# Designing a minibinder against a bacterial HicB family protein

The target is a bacterial protein of the HicB family, annotated as a predicted nuclease of the RNase H fold; the sequence here may be one domain of it. The site spans a set of strands, the neighbouring loops and the face of a helix, with acidic side chains at several points.

Target sequence: MAKIYYIYPAVFHYDPDVKGVGVTFPDLPGCVSHGEDEEDAFRMAQEALAGHLYTMMENKEEIPAPSKLSEINLEEYKEEGEQVALVLVSVSKKAVQEIGQKSVKKTLTIPKWLNDLGEKHDVNFSQILQEALKHHLGVNH

The starting binder is a helical protein of 83 residues: DKKERRKIERTLRKLHEILRSEYISDEDFDKALELLEELIKNFPNSEFADFFKEFYDMVKEVKENPDVPKEELLKFLYRAHPR

Predicted structure:
């Protein structure tokens, strides 16, 4: 059966010093999330997982295989005074692919001479704008 | 180093909580910048060191330019990964 989902174990963190529920992914260093309660944390975990996998794919990084729940020592993730729980989180491969396809329409004005020059050179205005914004915002990955 | 990773990820979770709010006050932005300054100072050789610096610059830019959508901050957080 072809796999249509990414499924990774997550750790839910119940830290008394932090409102809500924290989320980490043992197999995905730096993939974190947070929710107001358990239901919100699960939705946010799905969003974080999808975004993290998308970013790794965009950067052509190898994606770690998910650990089995039996392989995870949950006590390793428990900080003093914290309770932890192990939760499987899945996202569809389609949802990950769709992250790169979200776009919005922007209506802009630019000087006529610049527009005409761009058209003469057959430039992709949208792509140039996106690259310029990513550079300006420090999100060039 | 598992202890370093846990401390980094605990701080990243705090950043996520702060920056996910429907309204991010000036105080919340300053708290986020302070947390990132701490990460930069305490983990200069971390696999995440470049990410911390880039995120610091982005948080500062969003604070100073309200036209930048705040949702881009959460998308930037998803890029936190070792090199």

Its first helix lies across the target's strands, while its fourth helix and C-terminal loop meet the target's helix. None of these binders has been made or assayed, so all structures and outcomes are computed. Each variant is built from, and compared with, the best design so far, called the parent.

## The first helix and its acidic neighbours

Changing R to Y at position 10 is predicted to be tolerated, with no real gain or loss. In the binder's first helix, R10 forms a salt bridge with target D15, whereas the tyrosine only grazes target D15 and E79. That bridge therefore seems dispensable in the starting design, which remains the parent.

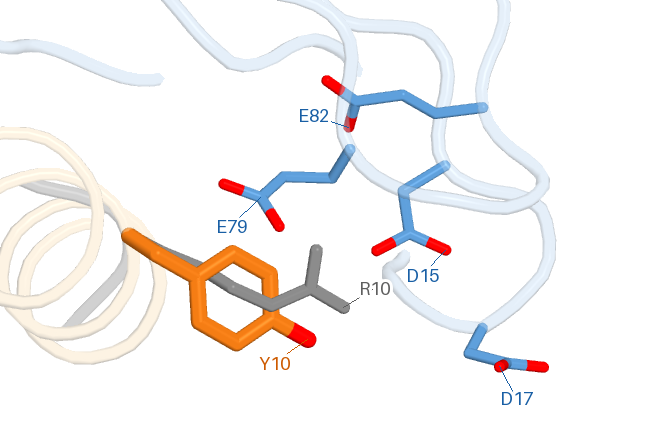
R to Y at position 10 near target D15 and E79, with the old side chain gray, the new one orange and target residues blue. Each close-up shows one of several predicted models, with close polar atoms joined by dashes; a bond that most other predictions lack is treated as absent in the text.

The next variant pairs R to K at position 20 with V to I at position 68, and is predicted to be strongly advantageous. Like the arginine, K20 in the first helix bridges to target D40 and rests on M44, but it also reaches target E36. Elsewhere, binder R10 gains a bridge to target E79 and binder H16 settles against target M44, while binder R13 loses its bridge to target E82.

Loop position 68 makes no lasting target contact with either side chain. The fit of lysine's compact charged tip among the carboxylates is thus the likelier explanation, though neither edit is tested alone. Both are carried forward in the new parent.

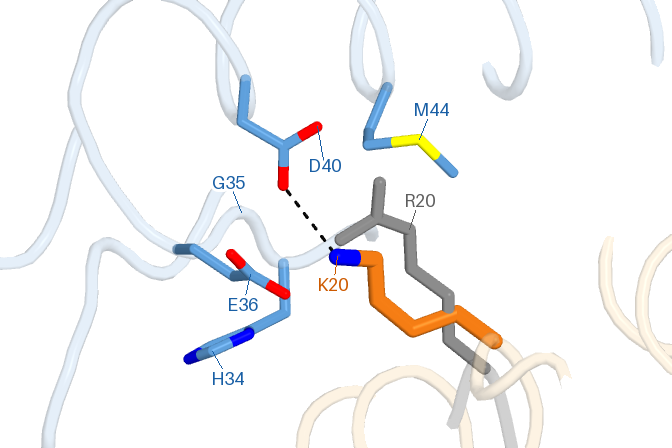
R to K at position 20, with target E36, D40 and M44.

## The target's loops and strands

Together, L to P at position 74 and A to M at position 80 are predicted to be damaging. Binder L74 only brushes target M44 and E47, but a proline here may distort the fourth helix. In the loop beyond, M80 still lies on target G30 yet lacks alanine's backbone hydrogen bond to target H52. Binder Y78 also loses its bond to H52, and binder H81 its bond to target E61. Either edit could be responsible, and neither is kept.

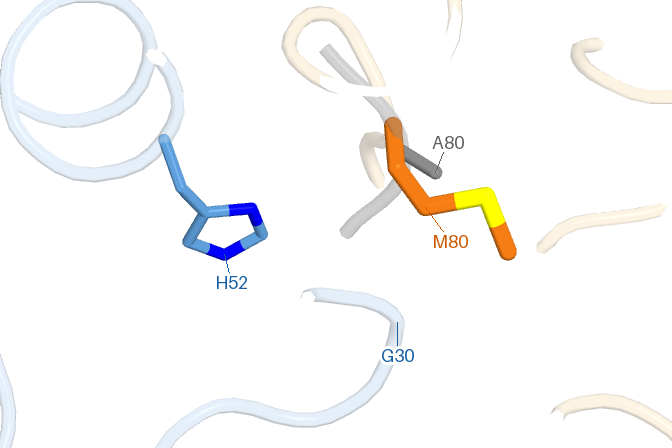
A to M at position 80, beside target G30 and H52.

R to Q at position 5 is predicted to be damaging as well. From early in the first helix, the arginine hydrogen bonds to the backbone of target F25 and P26 and leans on P29. Glutamine retains the P29 contact without those bonds, probably because it is too short to reach. New packing between binder E9 and target G30 does not make up the difference.

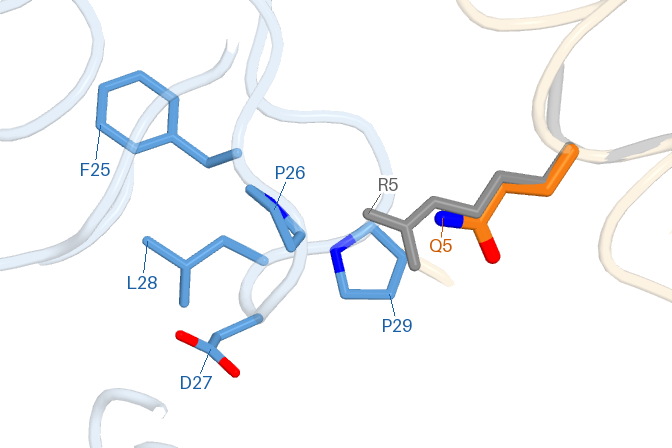
R to Q at position 5, along target F25 to P29.

Replacing R with L at position 10 is predicted to be damaging. In this parent R10 pairs with target E79; leucine finds no steady partner, and binder Y78 loses its backbone hydrogen bond to target H52. Since tyrosine is tolerated in the starting design, charge is not always required here. The arginine may matter more now that it engages E79, or leucine may simply suit this polar spot less well.

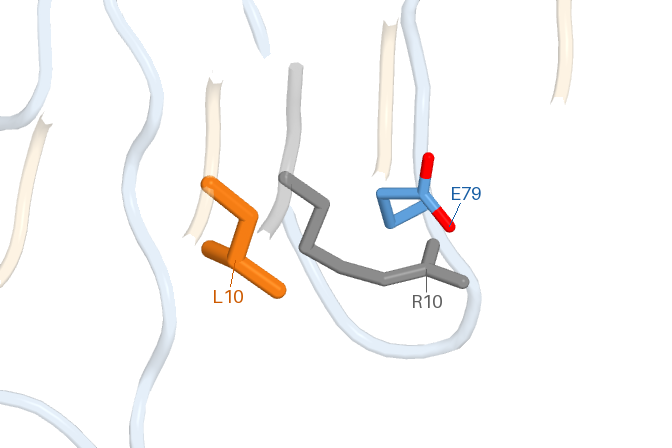
R to L at position 10, with target E79.

A variant with R to W at position 5 and A to N at position 80 is predicted to be severely damaging. It cannot be placed reliably on the target, so its contacts are unknown. Tryptophan is unlikely to reproduce arginine's bonds to the backbone of target F25 and P26, and asparagine may sit poorly against target G30, but their effects cannot be separated.

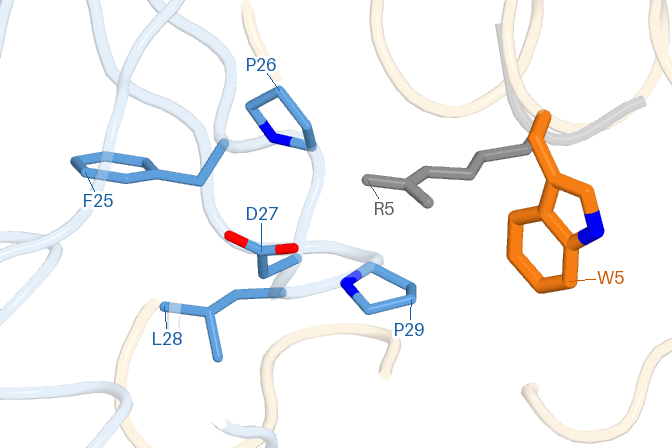
R to W at position 5, laid onto the parent's pose near target F25 to P29.

Combining K to L at position 20 with R to N at position 79 is predicted to be strongly damaging. Leucine still touches target M44 but cannot pair with E36 or D40, and nearby binder H16 loses its hold on target H34. In the fourth helix, N79 exchanges packing against target T55 for a hydrogen bond to it. The lost charge at position 20 is a plausible cause, though the other edit may contribute.

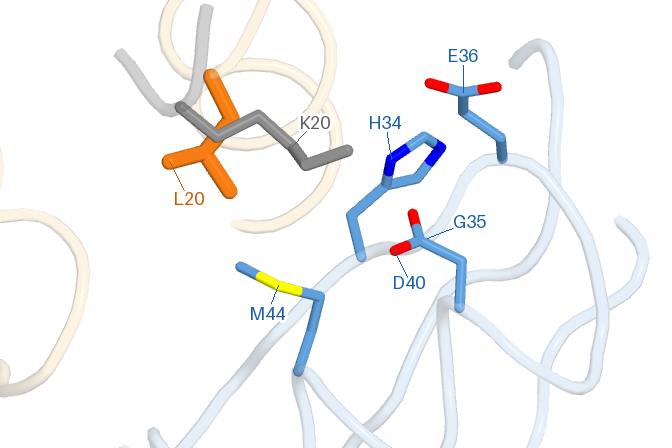
K to L at position 20, with target H34, E36, D40 and M44.

R to N at position 13 is predicted to be damaging. The arginine stretches from the first helix across target H13, G22, V23, T24 and V32. Asparagine instead hydrogen bonds to the backbone of target V23 and S33, and binder E9 slips off target T24. The new bonds apparently cannot replace the broad coverage that a long side chain gives these strands.

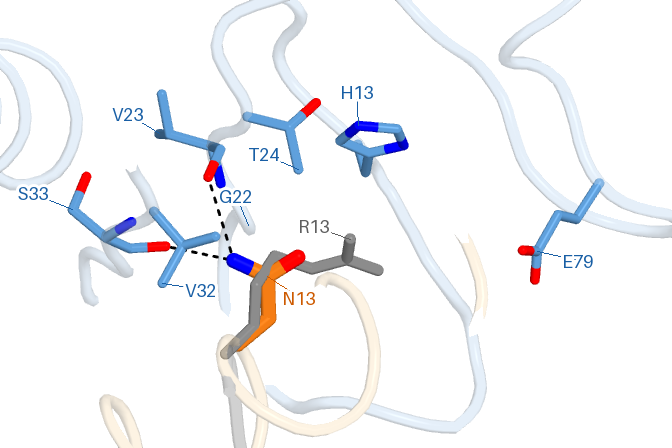
R to N at position 13, over target H13, V23, T24, V32 and S33.

## The target's helices and adjoining loops

Y to L at position 78, together with H to N at position 81, is predicted to be severely damaging. From the fourth helix, Y78 covers target E47, A48 and G51, hydrogen bonds to E47 and makes a backbone bond to H52. Leucine reaches only A48. In the binder's loop, N81 gives up histidine's hydrogen bond to target E61 and merely skims the surface. Both positions lose contacts, so this variant cannot apportion the cost.

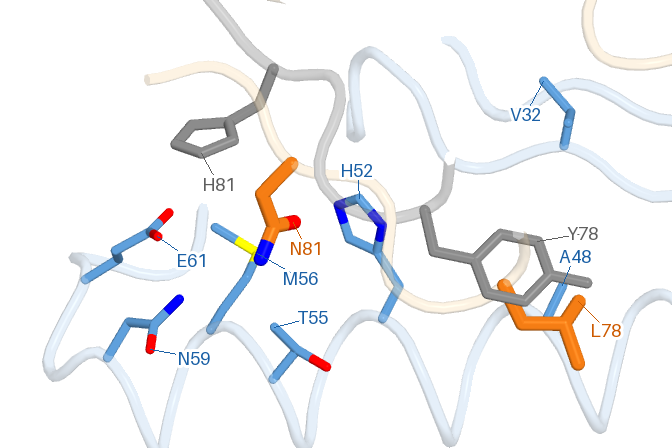
Y to L at position 78 and H to N at position 81, with target A48, H52, T55 and E61.

Changing K to F at position 2 and M to F at position 58 is predicted to be heavily damaging, and no dependable bound arrangement emerges. Phenylalanine cannot form the salt bridge that K2, at the start of the first helix, makes with target E76. Binder M58, in the third helix, has no stable target contact, so any effect there might act through the binder's own fold.

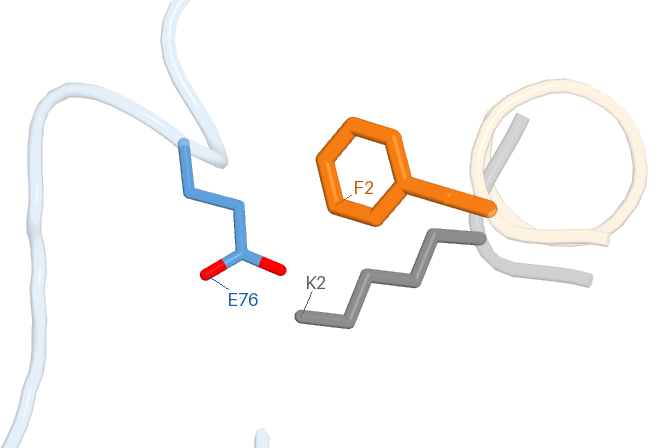
K to F at position 2, laid onto the parent's pose beside target E76.

The pairing of E to T at position 17 with A to Q at position 80 is predicted to be strongly damaging. In the first helix, threonine nearly loses glutamate's contact with target H34, and binder H16 no longer bonds to that residue's backbone. Q80 keeps alanine's contacts and adds a hydrogen bond to the backbone of target G30, yet binder Y78 loses its bond to target E47 and its packing on G51. New hydrogen bonds, here and elsewhere, seem not to repay the disturbance.

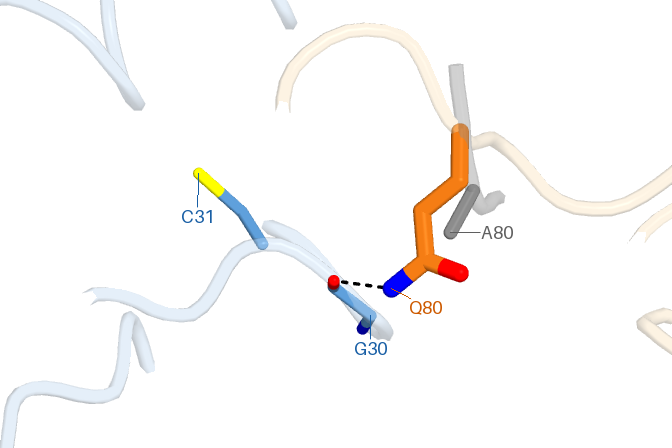
A to Q at position 80, beside target G30 and C31.

With K to P at position 2 and R to Q at position 79, the result is predicted to be severely damaging. In the parent, these residues bridge to target E76 and rest on target T55, respectively. The variant has no trustworthy placement from which to read contacts, although removing positive charge near an acidic target could be part of the reason.

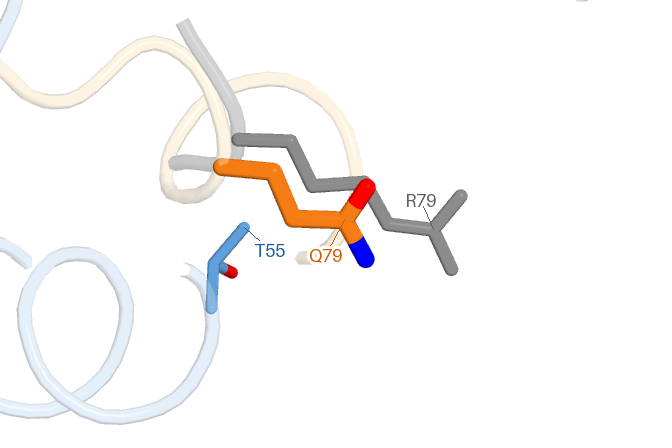
R to Q at position 79, laid onto the parent's pose beside target T55.

## The middle of the first helix

E to L at position 9 is predicted to be severely damaging on its own. The glutamate lies against target T24 and V32 and hydrogen bonds to the backbone of G30. Leucine offers a hydrophobic surface but no side-chain hydrogen bond, which suggests that the polar tip matters. With no reliable model of this complex, that remains an inference.

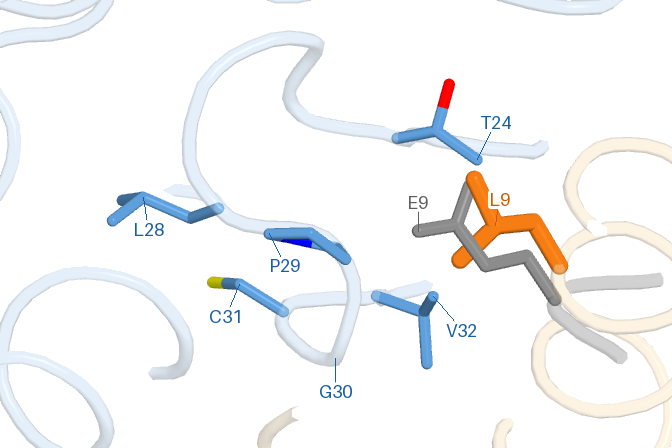
E to L at position 9, with target T24, G30 and V32.

E to L at position 9 combined with R to N at position 10 is likewise predicted to be severely damaging. The edits remove the side chains that bond to target G30 and bridge to target E79, and the binder's placement is again uncertain. L9 alone suffices for such a loss, so we learn only that N10 does not rescue it.

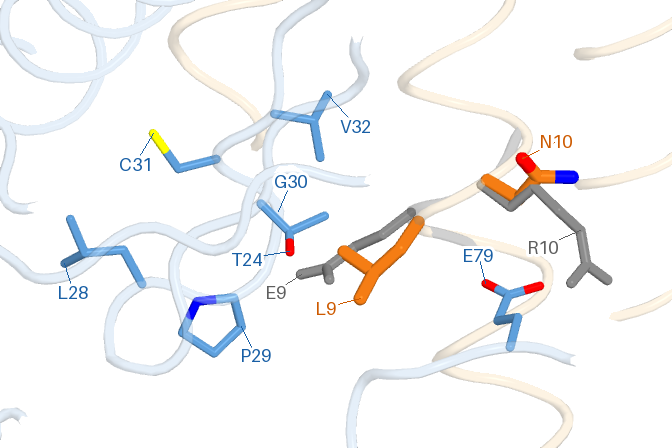
E to L at position 9 and R to N at position 10, laid onto the parent's pose near target T24, G30, V32 and E79.

R to P at position 10 with L to I at position 74 is predicted to be heavily damaging, and yields no convincing complex. Proline cannot pair with target E79 and, lacking a backbone NH, may kink the first helix between binder E9 and R13. The edit at position 74, where leucine hardly meets the target, looks milder but is not tested separately.

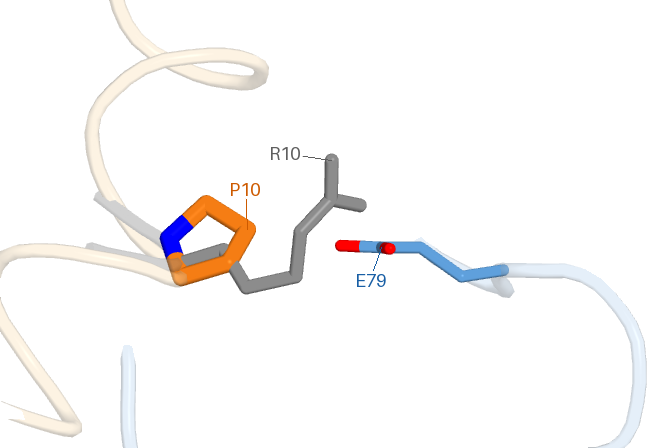
R to P at position 10, laid onto the parent's pose beside target E79.

## Along the target from M44 to E61

Alone, Y to L at position 78 is predicted to be severely damaging. Leucine again touches only target A48, giving up E47, G51 and H52, while binder A80 comes off target G30 and binder R10 loses target E79. This edit is enough to account for a large loss when paired with N81, leaving that asparagine's own effect unknown.

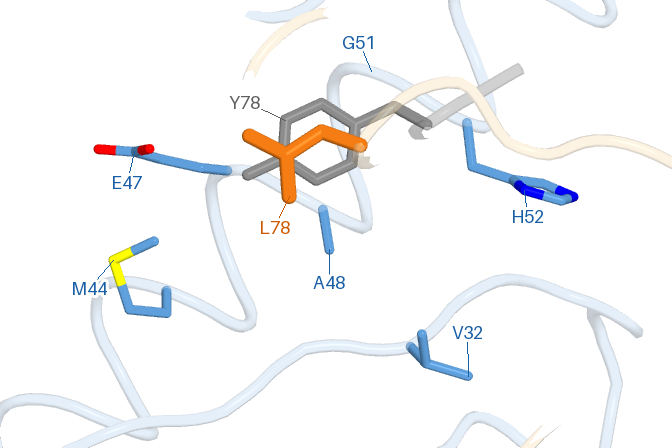
Y to L at position 78, against target E47, A48, G51 and H52.

Changing H to K at position 16 is predicted to be strongly damaging. The histidine, in the first helix, nestles among target S33, H34 and M44 and bonds to the H34 backbone. Lysine stays on S33, hydrogen bonds to it and gains a salt bridge to target E47, but binder Y78 loses contact with target A48 and H52. The ring's fit seems worth more than the charge pair, which may also unsettle Y78.

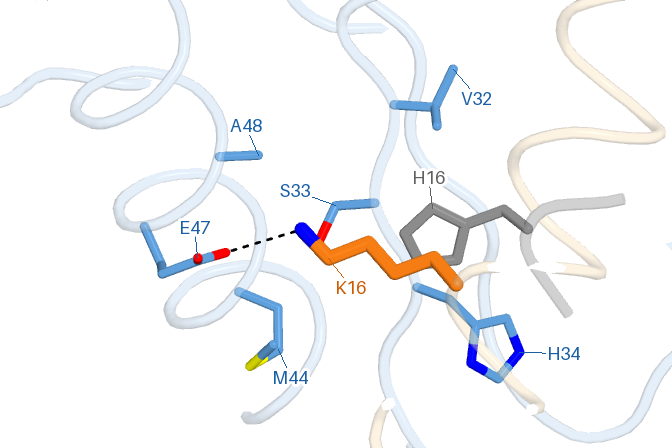
H to K at position 16, among target S33, H34, M44 and E47.

Y to R at position 78 is also predicted to be severely damaging. Arginine bridges to target E47 but reproduces none of tyrosine's packing, and binder H16 lets go of target H34. As neither leucine nor arginine substitutes, the small target residues A48 and G51 probably favor a flat ring above them, with a hydroxyl available for E47.

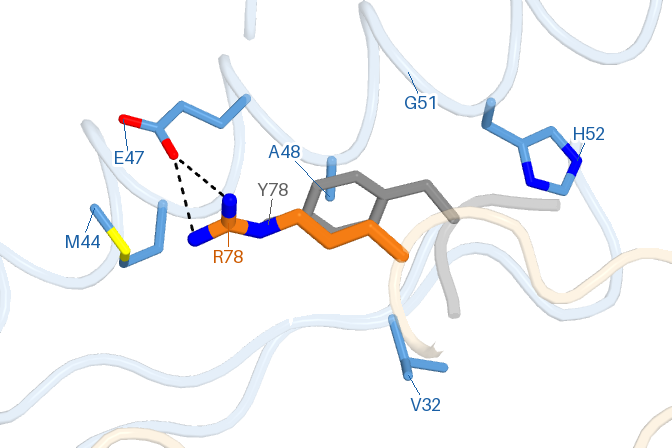
Y to R at position 78, with target E47, A48, G51 and H52.

H to R at position 81 is predicted to be strongly advantageous. The histidine touches and hydrogen bonds to target E61. Arginine keeps that packing, forms a salt bridge with E61 and also lies against target T55, with no contacts lost elsewhere. Its length and charge appear to suit this loop position, and the edit is carried forward.

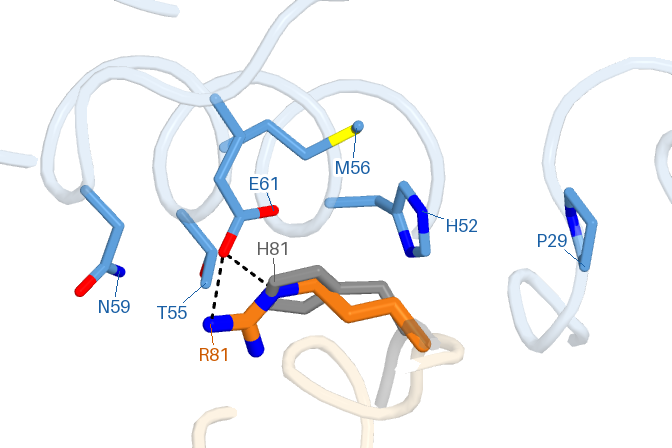
H to R at position 81, with target T55, N59 and E61.

## The whole interface

The best design carries R to K at position 20, V to I at position 68 and H to R at position 81. It is predicted to be far better than the start, and its interface is modelled with confidence.

Final sequence: DKKERRKIERTLRKLHEILKSEYISDEDFDKALELLEELIKNFPNSEFADFFKEFYDMVKEVKENPDIPKEELLKFLYRARPR

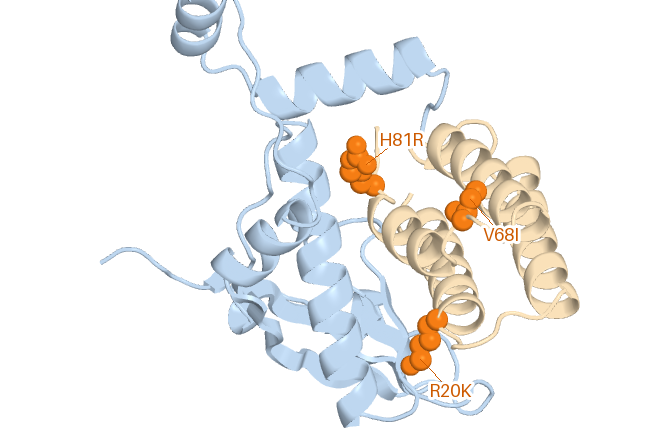
The final complex, with the target pale blue, the binder pale orange and side chains that differ from the start as orange spheres.

The predictions favor a first helix closely fitted to the target's strands and loop. On the binder, that means arginine at position 5 and glutamate at 9 to reach the target's backbone, a long arginine at 13 to cover the strands, and histidine at 16 against target H34. Over the target's helix they favor tyrosine at binder position 78. A small alanine at 80 also seems suitable, though its replacements all come with other edits.

Around this core, they favor positive side chains that meet acidic residues while preserving packing: most clearly binder R81 at target E61, probably K20 near target D40, and more tentatively K2 and R10 at target E76 and E79. They disfavor trading a fitted ring for a salt bridge, shortening the arginines at 5 and 13, putting leucine where a charged side chain has a partner and, as far as paired edits can show, placing proline in the contacting helices.